The target was a zinc-finger domain-containing protein from an unclassified Sphingomonas: MKRTIRHRCGHLQHHDIFTFTAADQTRTELRLERQRCADCMATARAEQAAADRAAIAGYALPPLTGSARQVAWADTIRTERLAKLVRSHPARIAGLAAQVDAKWWIDHRRTPDDALMQSTLSVA

The starting design was a 67-residue minibinder: SFKKLLSLVDWDYFDSEEQQQIVHTVYLYSKGKNDKEIEKFLKNQGFDPWKLHYYVLEEIEEKLKSQ

This is the structural model for those sequences.
């Protein structure tokens, strides 16, 4: 169903909204109105990604291993998580970055920061 | 079919927002849409598809190969 939405940023965008029920249609329209338009969201994501990369630029990040699709998602996850931790836990970044299994990063994408840092502490 | 593809998804692995994106992803995939078309549609629905659709389609394709 086609709708013109005025987004939170003030921009108008045309949306072809696909929903399974009338209640879902209403919910989706309200959600879209509360969000920035797709272009503003894309700009903000690109700016955040650049800031995250800059925050950890001083660390060597070994290449991730996995399929191309796994690596693409995991790279975003690893970069964002390390960027969040670099100020408070700079000593932990190298150990976390050494986890190169893309699937591991995807599996742990919602793991709290404390638990994430503990998962990389190994004592032989 | 759409129903069969949905049955291949490990729904407990995903949260509710991810699940909503996956339903749309699988539907469009069942209609023959490619990864780029699916990403564009998800953004048009107001999702921020952090490559989730890429991951899900690869997992589905892998399960189809094993049948």
């Amino acid at each position: 169903m086609k709708r013109t939405i005025r987004h939170r940023c003030g921009h108008l965008q045309h949306h072809d909204i696909f929903t399974f029920t009338a209640a879902d249609q209403t919910r989706t329209e309200l959600r879209l109105e509360r969000q920035r338009c797709a272009d503003c969201m894309a700009t903000a994501r690109a700016e955040q990604a650049a800031a995250d990369r800059a925050a950890i630029a001083g660390y060597a990040l070994p290449p991730l291993t996995g399929s191309a699709r796994q690596v693409a998602w995991a790279d975003t996850i690893r970069t964002e998580r390390l960027a969040k931790l670099v100020r408070s836990h700079p000593a932990r970044i190298a150990g976390l970055a050494a986890q190169v299994d893309a699937k591991w990063w995807i599996d742990h994408r919602r793991t709290p920061d404390d638990a994430l840092m503990q998962s990389t502490l190994s004592v032989a | 079919s759409f129903k069969k593809l949905l049955s291949l998804v490990d729904w407990d692995y995903f949260d509710s927002e991810e699940q909503q994106q996956i339903v749309h992803t699988v539907y469009l995939y069942s209609k023959g849409k490619n990864d780029k078309e699916i990403e564009k549609f998800l953004k048009n629905q107001g999702f921020d598809p952090w490559k989730l659709h890429y991951y899900v389609l690869e997992e589905i394709e892998e399960k189809l190969k094993s049948q």

The site ran from a strand edge and the exposed rings of target F18 and F20, past R31 and R45, to a helical surface around R69 and W73, bordered by I106, D107, R109 and R110. All structures, and all gains, losses and neutral effects, were computational estimates rather than measurements. Each binder mutant was made from, and compared with, the best design so far, called the template.

The first mutant, F14Y+W50N, changed two loop residues: F14 grazed target R109 and R110, while W50 lay against T76 and E80. The pair boosted predicted affinity and entered the template. N50 kept target T76 and a backbone hydrogen bond to W73 but lost E80, and Y14 stayed peripheral. The contacts did not explain the gain.

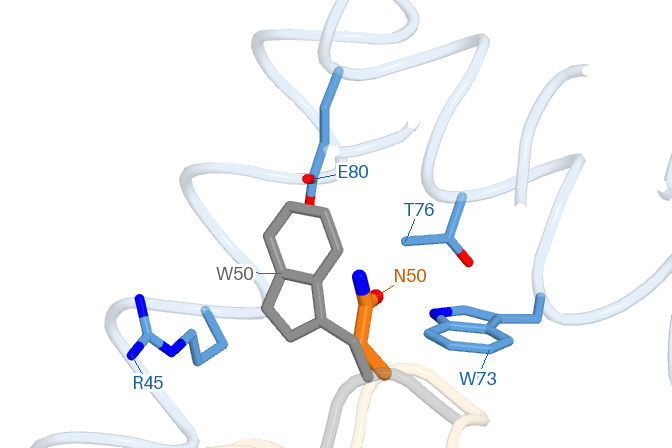
W50N near target R45, W73, T76 and E80, with the old side chain gray, the new one orange and target residues blue. Here and below, any dashes link polar atoms that lie close in one sampled model; some don't hold up in repeat predictions, and the text doesn't count them.

Y13Q replaced a loop tyrosine that rested on target I106 and hydrogen-bonded to D107. Once it was in the sequence, predicted affinity was lower. Q13 retained only the backbone bonds to target R109 and R110, suggesting that the ring and hydroxyl supplied a grip of their own.

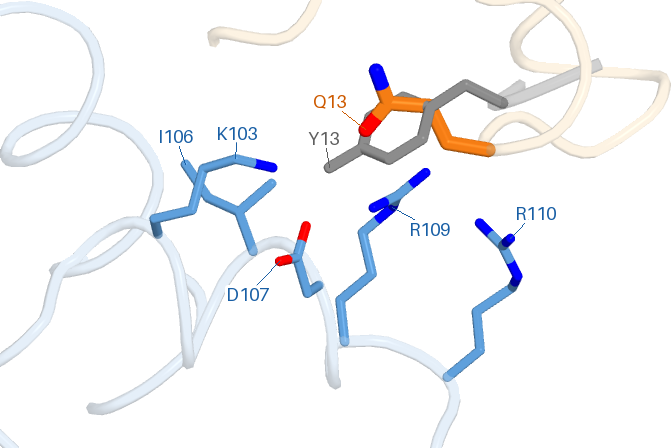
Y13Q beside target I106, D107, R109 and R110.

Y54A removed a fourth-helix ring that leaned on target R69. Once it was made, the modelled interaction was greatly strengthened, and the mutation was kept. A54 still touched the arginine. Alanine favors helices, and its small size may have let target R69 settle among nearby binder carboxylates.

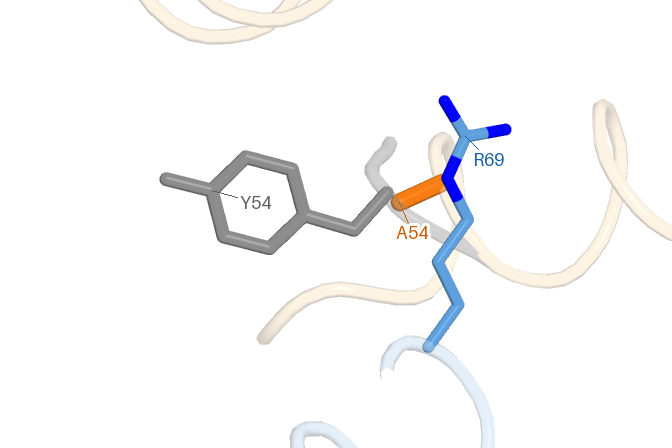
Y54A beside target R69.

Y13R+L52A altered the tyrosine contacting target K103, I106 and D107, and a leucine against W73. Under this pair, computed affinity went down. A52 still reached target W73, but R13 kept only its backbone bonds and brought positive charge near target K103. Lost packing and repulsion were plausible causes, though neither mutation was isolated.

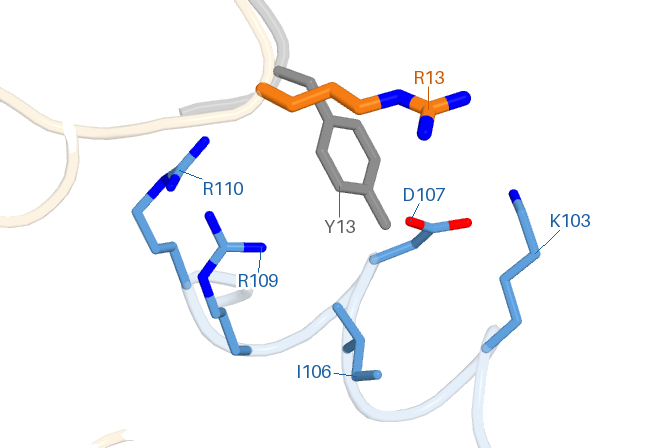
Y13R among target K103, I106, D107, R109 and R110.

N50G+L52F changed the asparagine touching target W73 and T76, and the leucine against W73. This mutant's predicted affinity decreased. F52 still met target W73, but G50 made no lasting contact, and binder E61 lost its salt bridge to target R69. Glycine may have loosened the loop, or the larger ring may have fitted poorly.

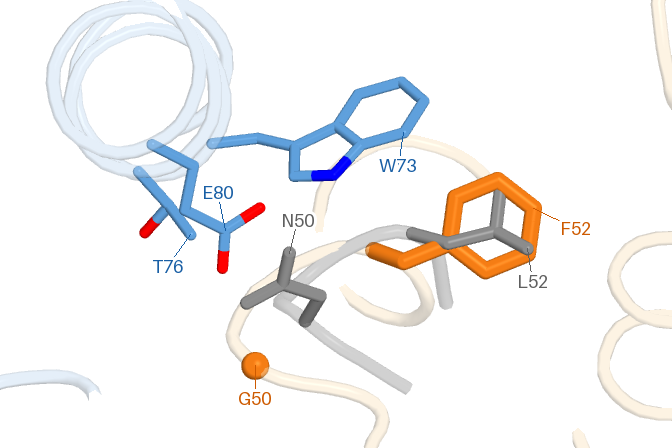
N50G+L52F near target W73, T76 and E80.

K51G+L57I replaced a loop lysine lying on target A72 and W73, and a leucine at the fringe of R69. The mutations boosted computed affinity, and both were carried forward. G51 and I57 made only glancing contacts, and N50 lost its backbone bond to target W73, but binder Y55 gained contact with target K103. Perhaps a more pliable loop let the following helix seat better.

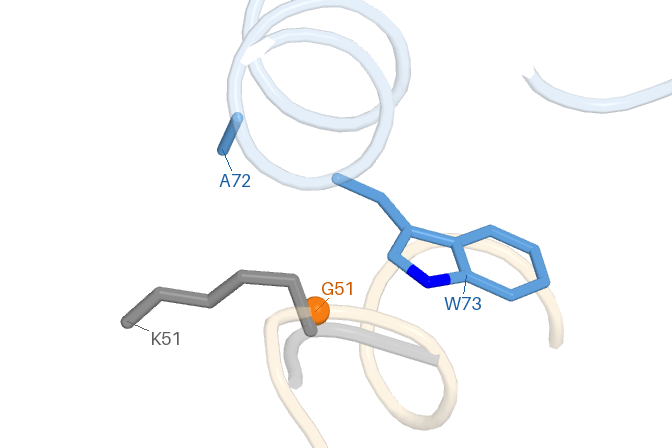
K51G beside target A72 and W73.

F2M+L52Y exchanged residues resting on target F20 and W73, respectively. With both in the sequence, expected affinity was lower. M2 only brushed target F20, while Y52 remained against W73. Either the lost aromatic pairing or the added bulk could have been responsible.

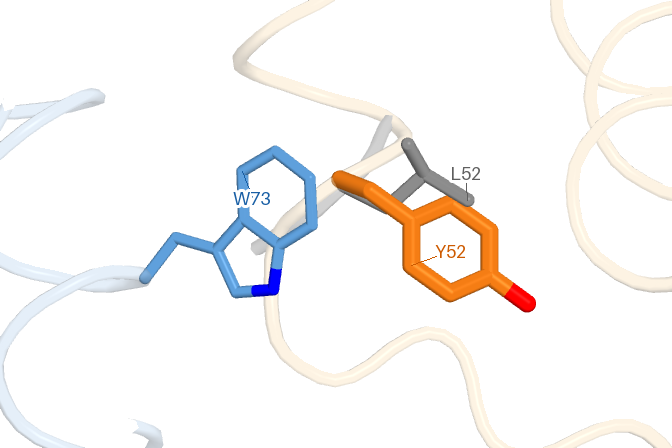
L52Y beside target W73.

I57D put an acid where isoleucine had skimmed target R69. Once it was made, the modelled interaction was essentially preserved, and the template kept I57. D57 formed no salt bridge with the arginine, a reminder that neighboring opposite charges need suitable geometry to pair.

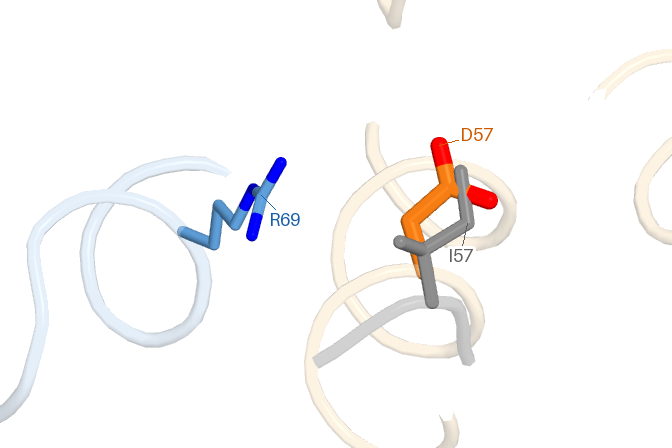
I57D beside target R69.

G46Q added a side chain to a loop glycine lightly touching target R31, L32, Q35, M41 and R45. Under G46Q, predicted affinity went down. Yet Q46 nestled against target L32, C37, A38 and M41 and hydrogen-bonded to H7, R36 and R45. These contacts may have been outweighed by strain in a turn suited to glycine.

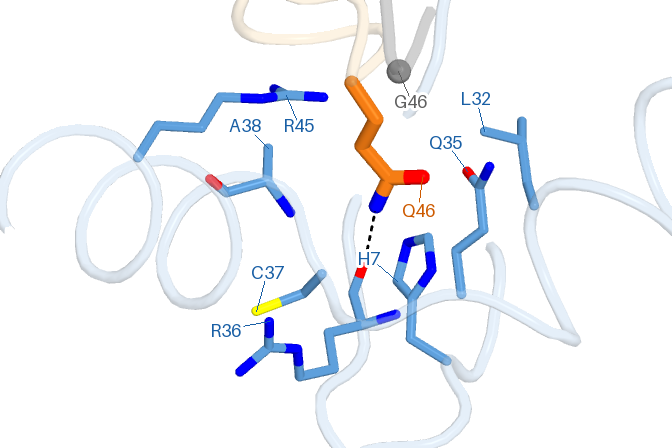
G46Q among target H7, L32, R36, C37, A38 and R45.

Y13D+H24W changed the tyrosine lying across target I106, D107 and R109, and a histidine just reaching F18. The mutant's computed affinity decreased sharply. D13 retained only a backbone bond to target R109. W24 covered target F18, T19 and F20, while binder F2 and Y27 lost their contacts there. Both patches probably suffered, one from losing a ring and the other from crowding.

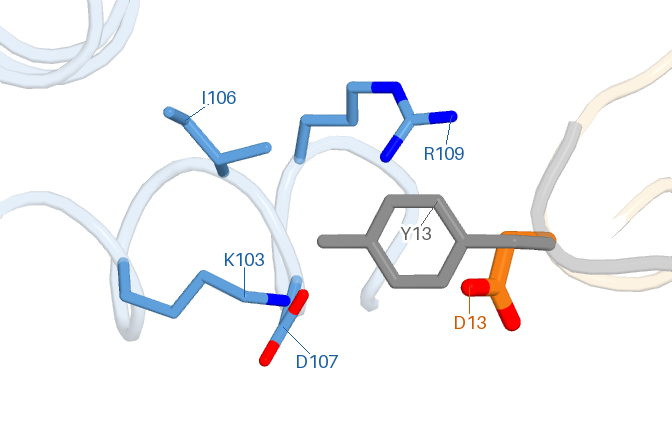
Y13D near target K103, I106, D107 and R109.

A54W enlarged the alanine touching target R69. The mutation severely compromised predicted affinity. W54 still contacted the arginine, as tyrosine had. Since both rings fared much worse than alanine, this position apparently favored a small side chain.

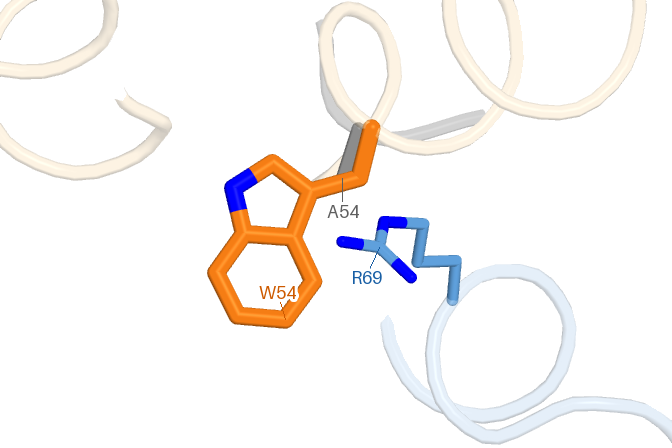
A54W beside target R69.

G46D+E58V altered the glycine near target R31 and L32, and a glutamate that hydrogen-bonded to S67 and touched R69. Once both were in the sequence, expected affinity was far lower. The binder could not be placed reliably, so no contacts could explain the drop. A strained turn and a lost hydrogen bond were both possible.

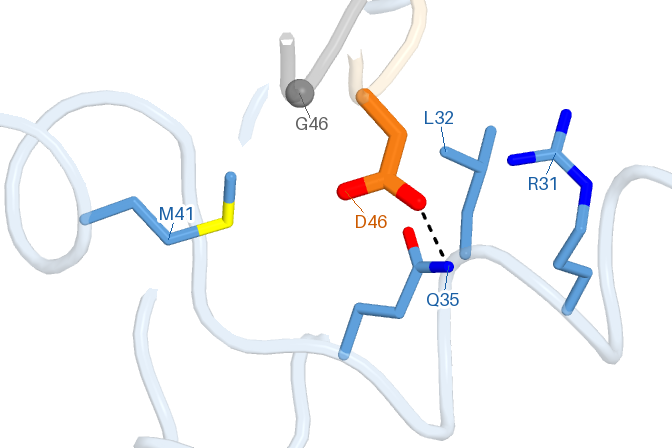
G46D with target R31, L32, Q35 and M41.

Y14E+Q45V replaced a tyrosine grazing target R109 and R110, and a glutamine bonded to R31 and the backbone of D16. With these mutations made, the modelled interaction was badly undermined. The binding arrangement was again uncertain. Valine lacks an amide for pairing with a strand edge, which may have mattered, although Y14E could also have contributed.

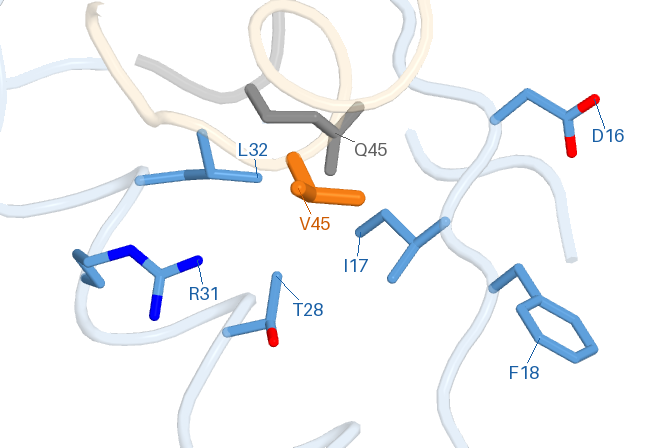
Q45V with target D16, I17, F18 and R31.

F47L+L52V trimmed a phenylalanine contacting target R31 and R45, and the leucine on W73. Under this pair, computed affinity held roughly steady, and the template was unchanged. L47 engaged both arginines only faintly, while V52 still met target W73. New hydrogen bonds from binder N44 and G46 to target D16 and Q35 may have compensated.

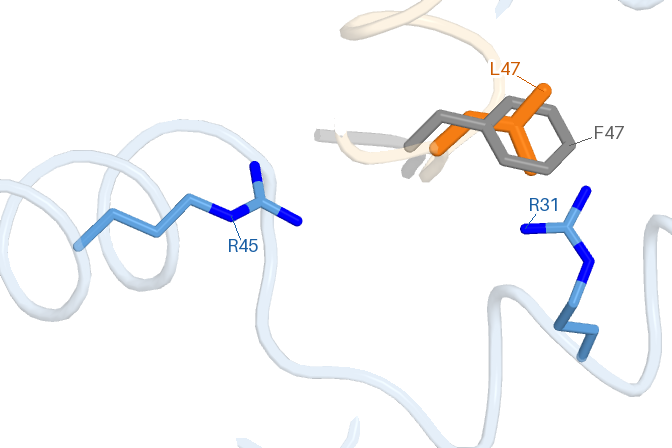
F47L beside target R31 and R45.

L52I+Y55I changed the leucine on target W73 and a tyrosine spanning Q70, W73, K103 and I106. This mutant's predicted affinity decreased steeply. I52 kept its partner, whereas I55 touched target R69, Q70 and W73 but no longer K103 or I106. Shorter reach was a likely cause, and two beta-branched residues may also have unsettled the helix.

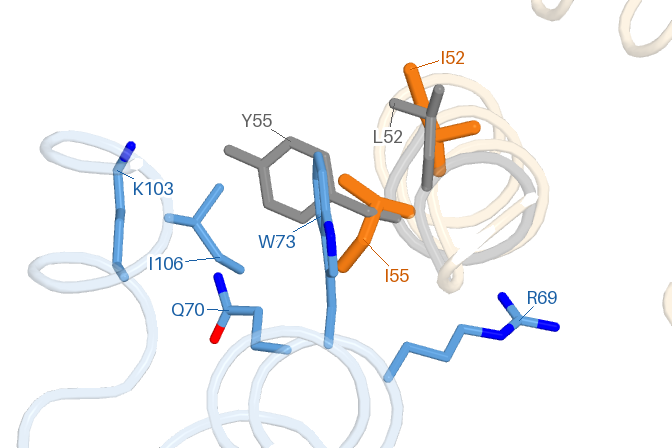
L52I+Y55I among target R69, Q70, W73, K103 and I106.

L52M changed only the leucine against target W73. The mutation largely spared predicted affinity, and the template retained leucine. M52 made the same contact, presumably because one medium-sized nonpolar chain could stand in for another.

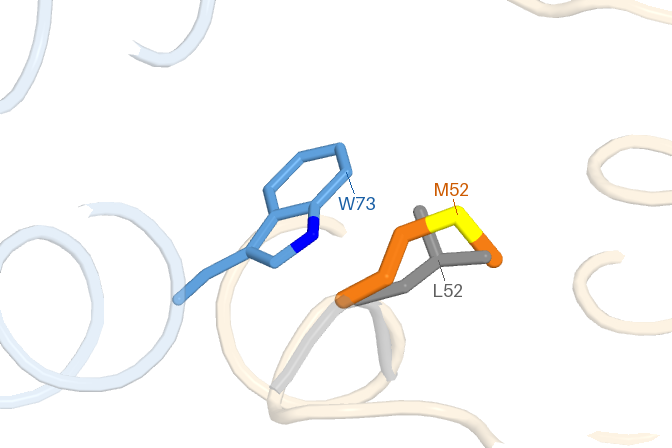
L52M beside target W73.

Y55F+E58A removed the hydroxyl from the ring spanning target Q70, W73, K103 and I106, and the carboxylate beside S67 and R69. With both in the sequence, computed affinity was lower. F55 kept the ring's partners and A58 still touched target R69, but the bond to S67 vanished. That loss was the simplest explanation, though a role for the hydroxyl was not excluded.

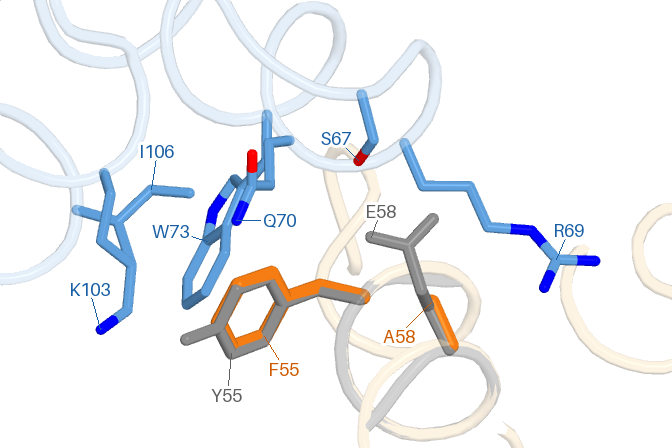
Y55F+E58A among target S67, R69, Q70, W73, K103 and I106.

The best design, predicted to bind far better than the start, carried F14Y+W50N+K51G+Y54A+L57I: SFKKLLSLVDWDYYDSEEQQQIVHTVYLYSKGKNDKEIEKFLKNQGFDPNGLHAYVIEEIEEKLKSQ

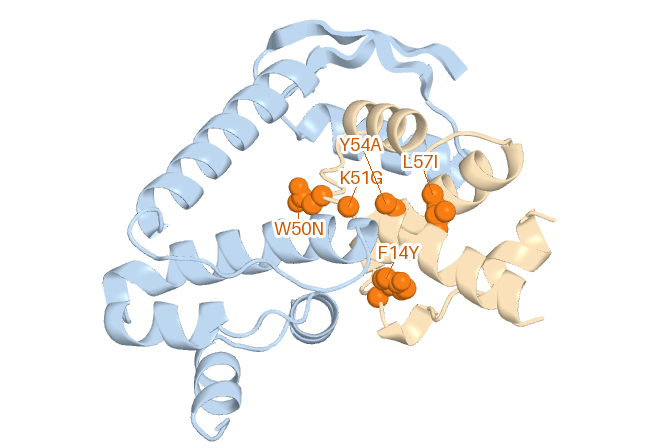
The final complex, with the target pale blue, the binder pale orange and side chains that differ from the start as orange spheres.

Overall, the predictions favored binder rings on the target's nonpolar patches: Y13 on target I106, with a hydrogen bond to D107; Y55 reaching from target W73 to I106; and probably F2 and Y27 on target F20 and F18. Polar Q45 and E58 appeared useful for bonding to target D16 and S67, though both were changed only in pairs. Binder acids met the target's arginines, with E18 at R109 and R110, D48 at R45, and D35 and E61 at R69, but these were never varied.

The predictions also favored alanine at binder position 54, glycine at 46 and a medium aliphatic chain at 52, with N50 and G51 each arriving in a favorable pair. They disfavored large rings at 54, side chains at 46, and the loss of the ring at 13 or, probably, at 55.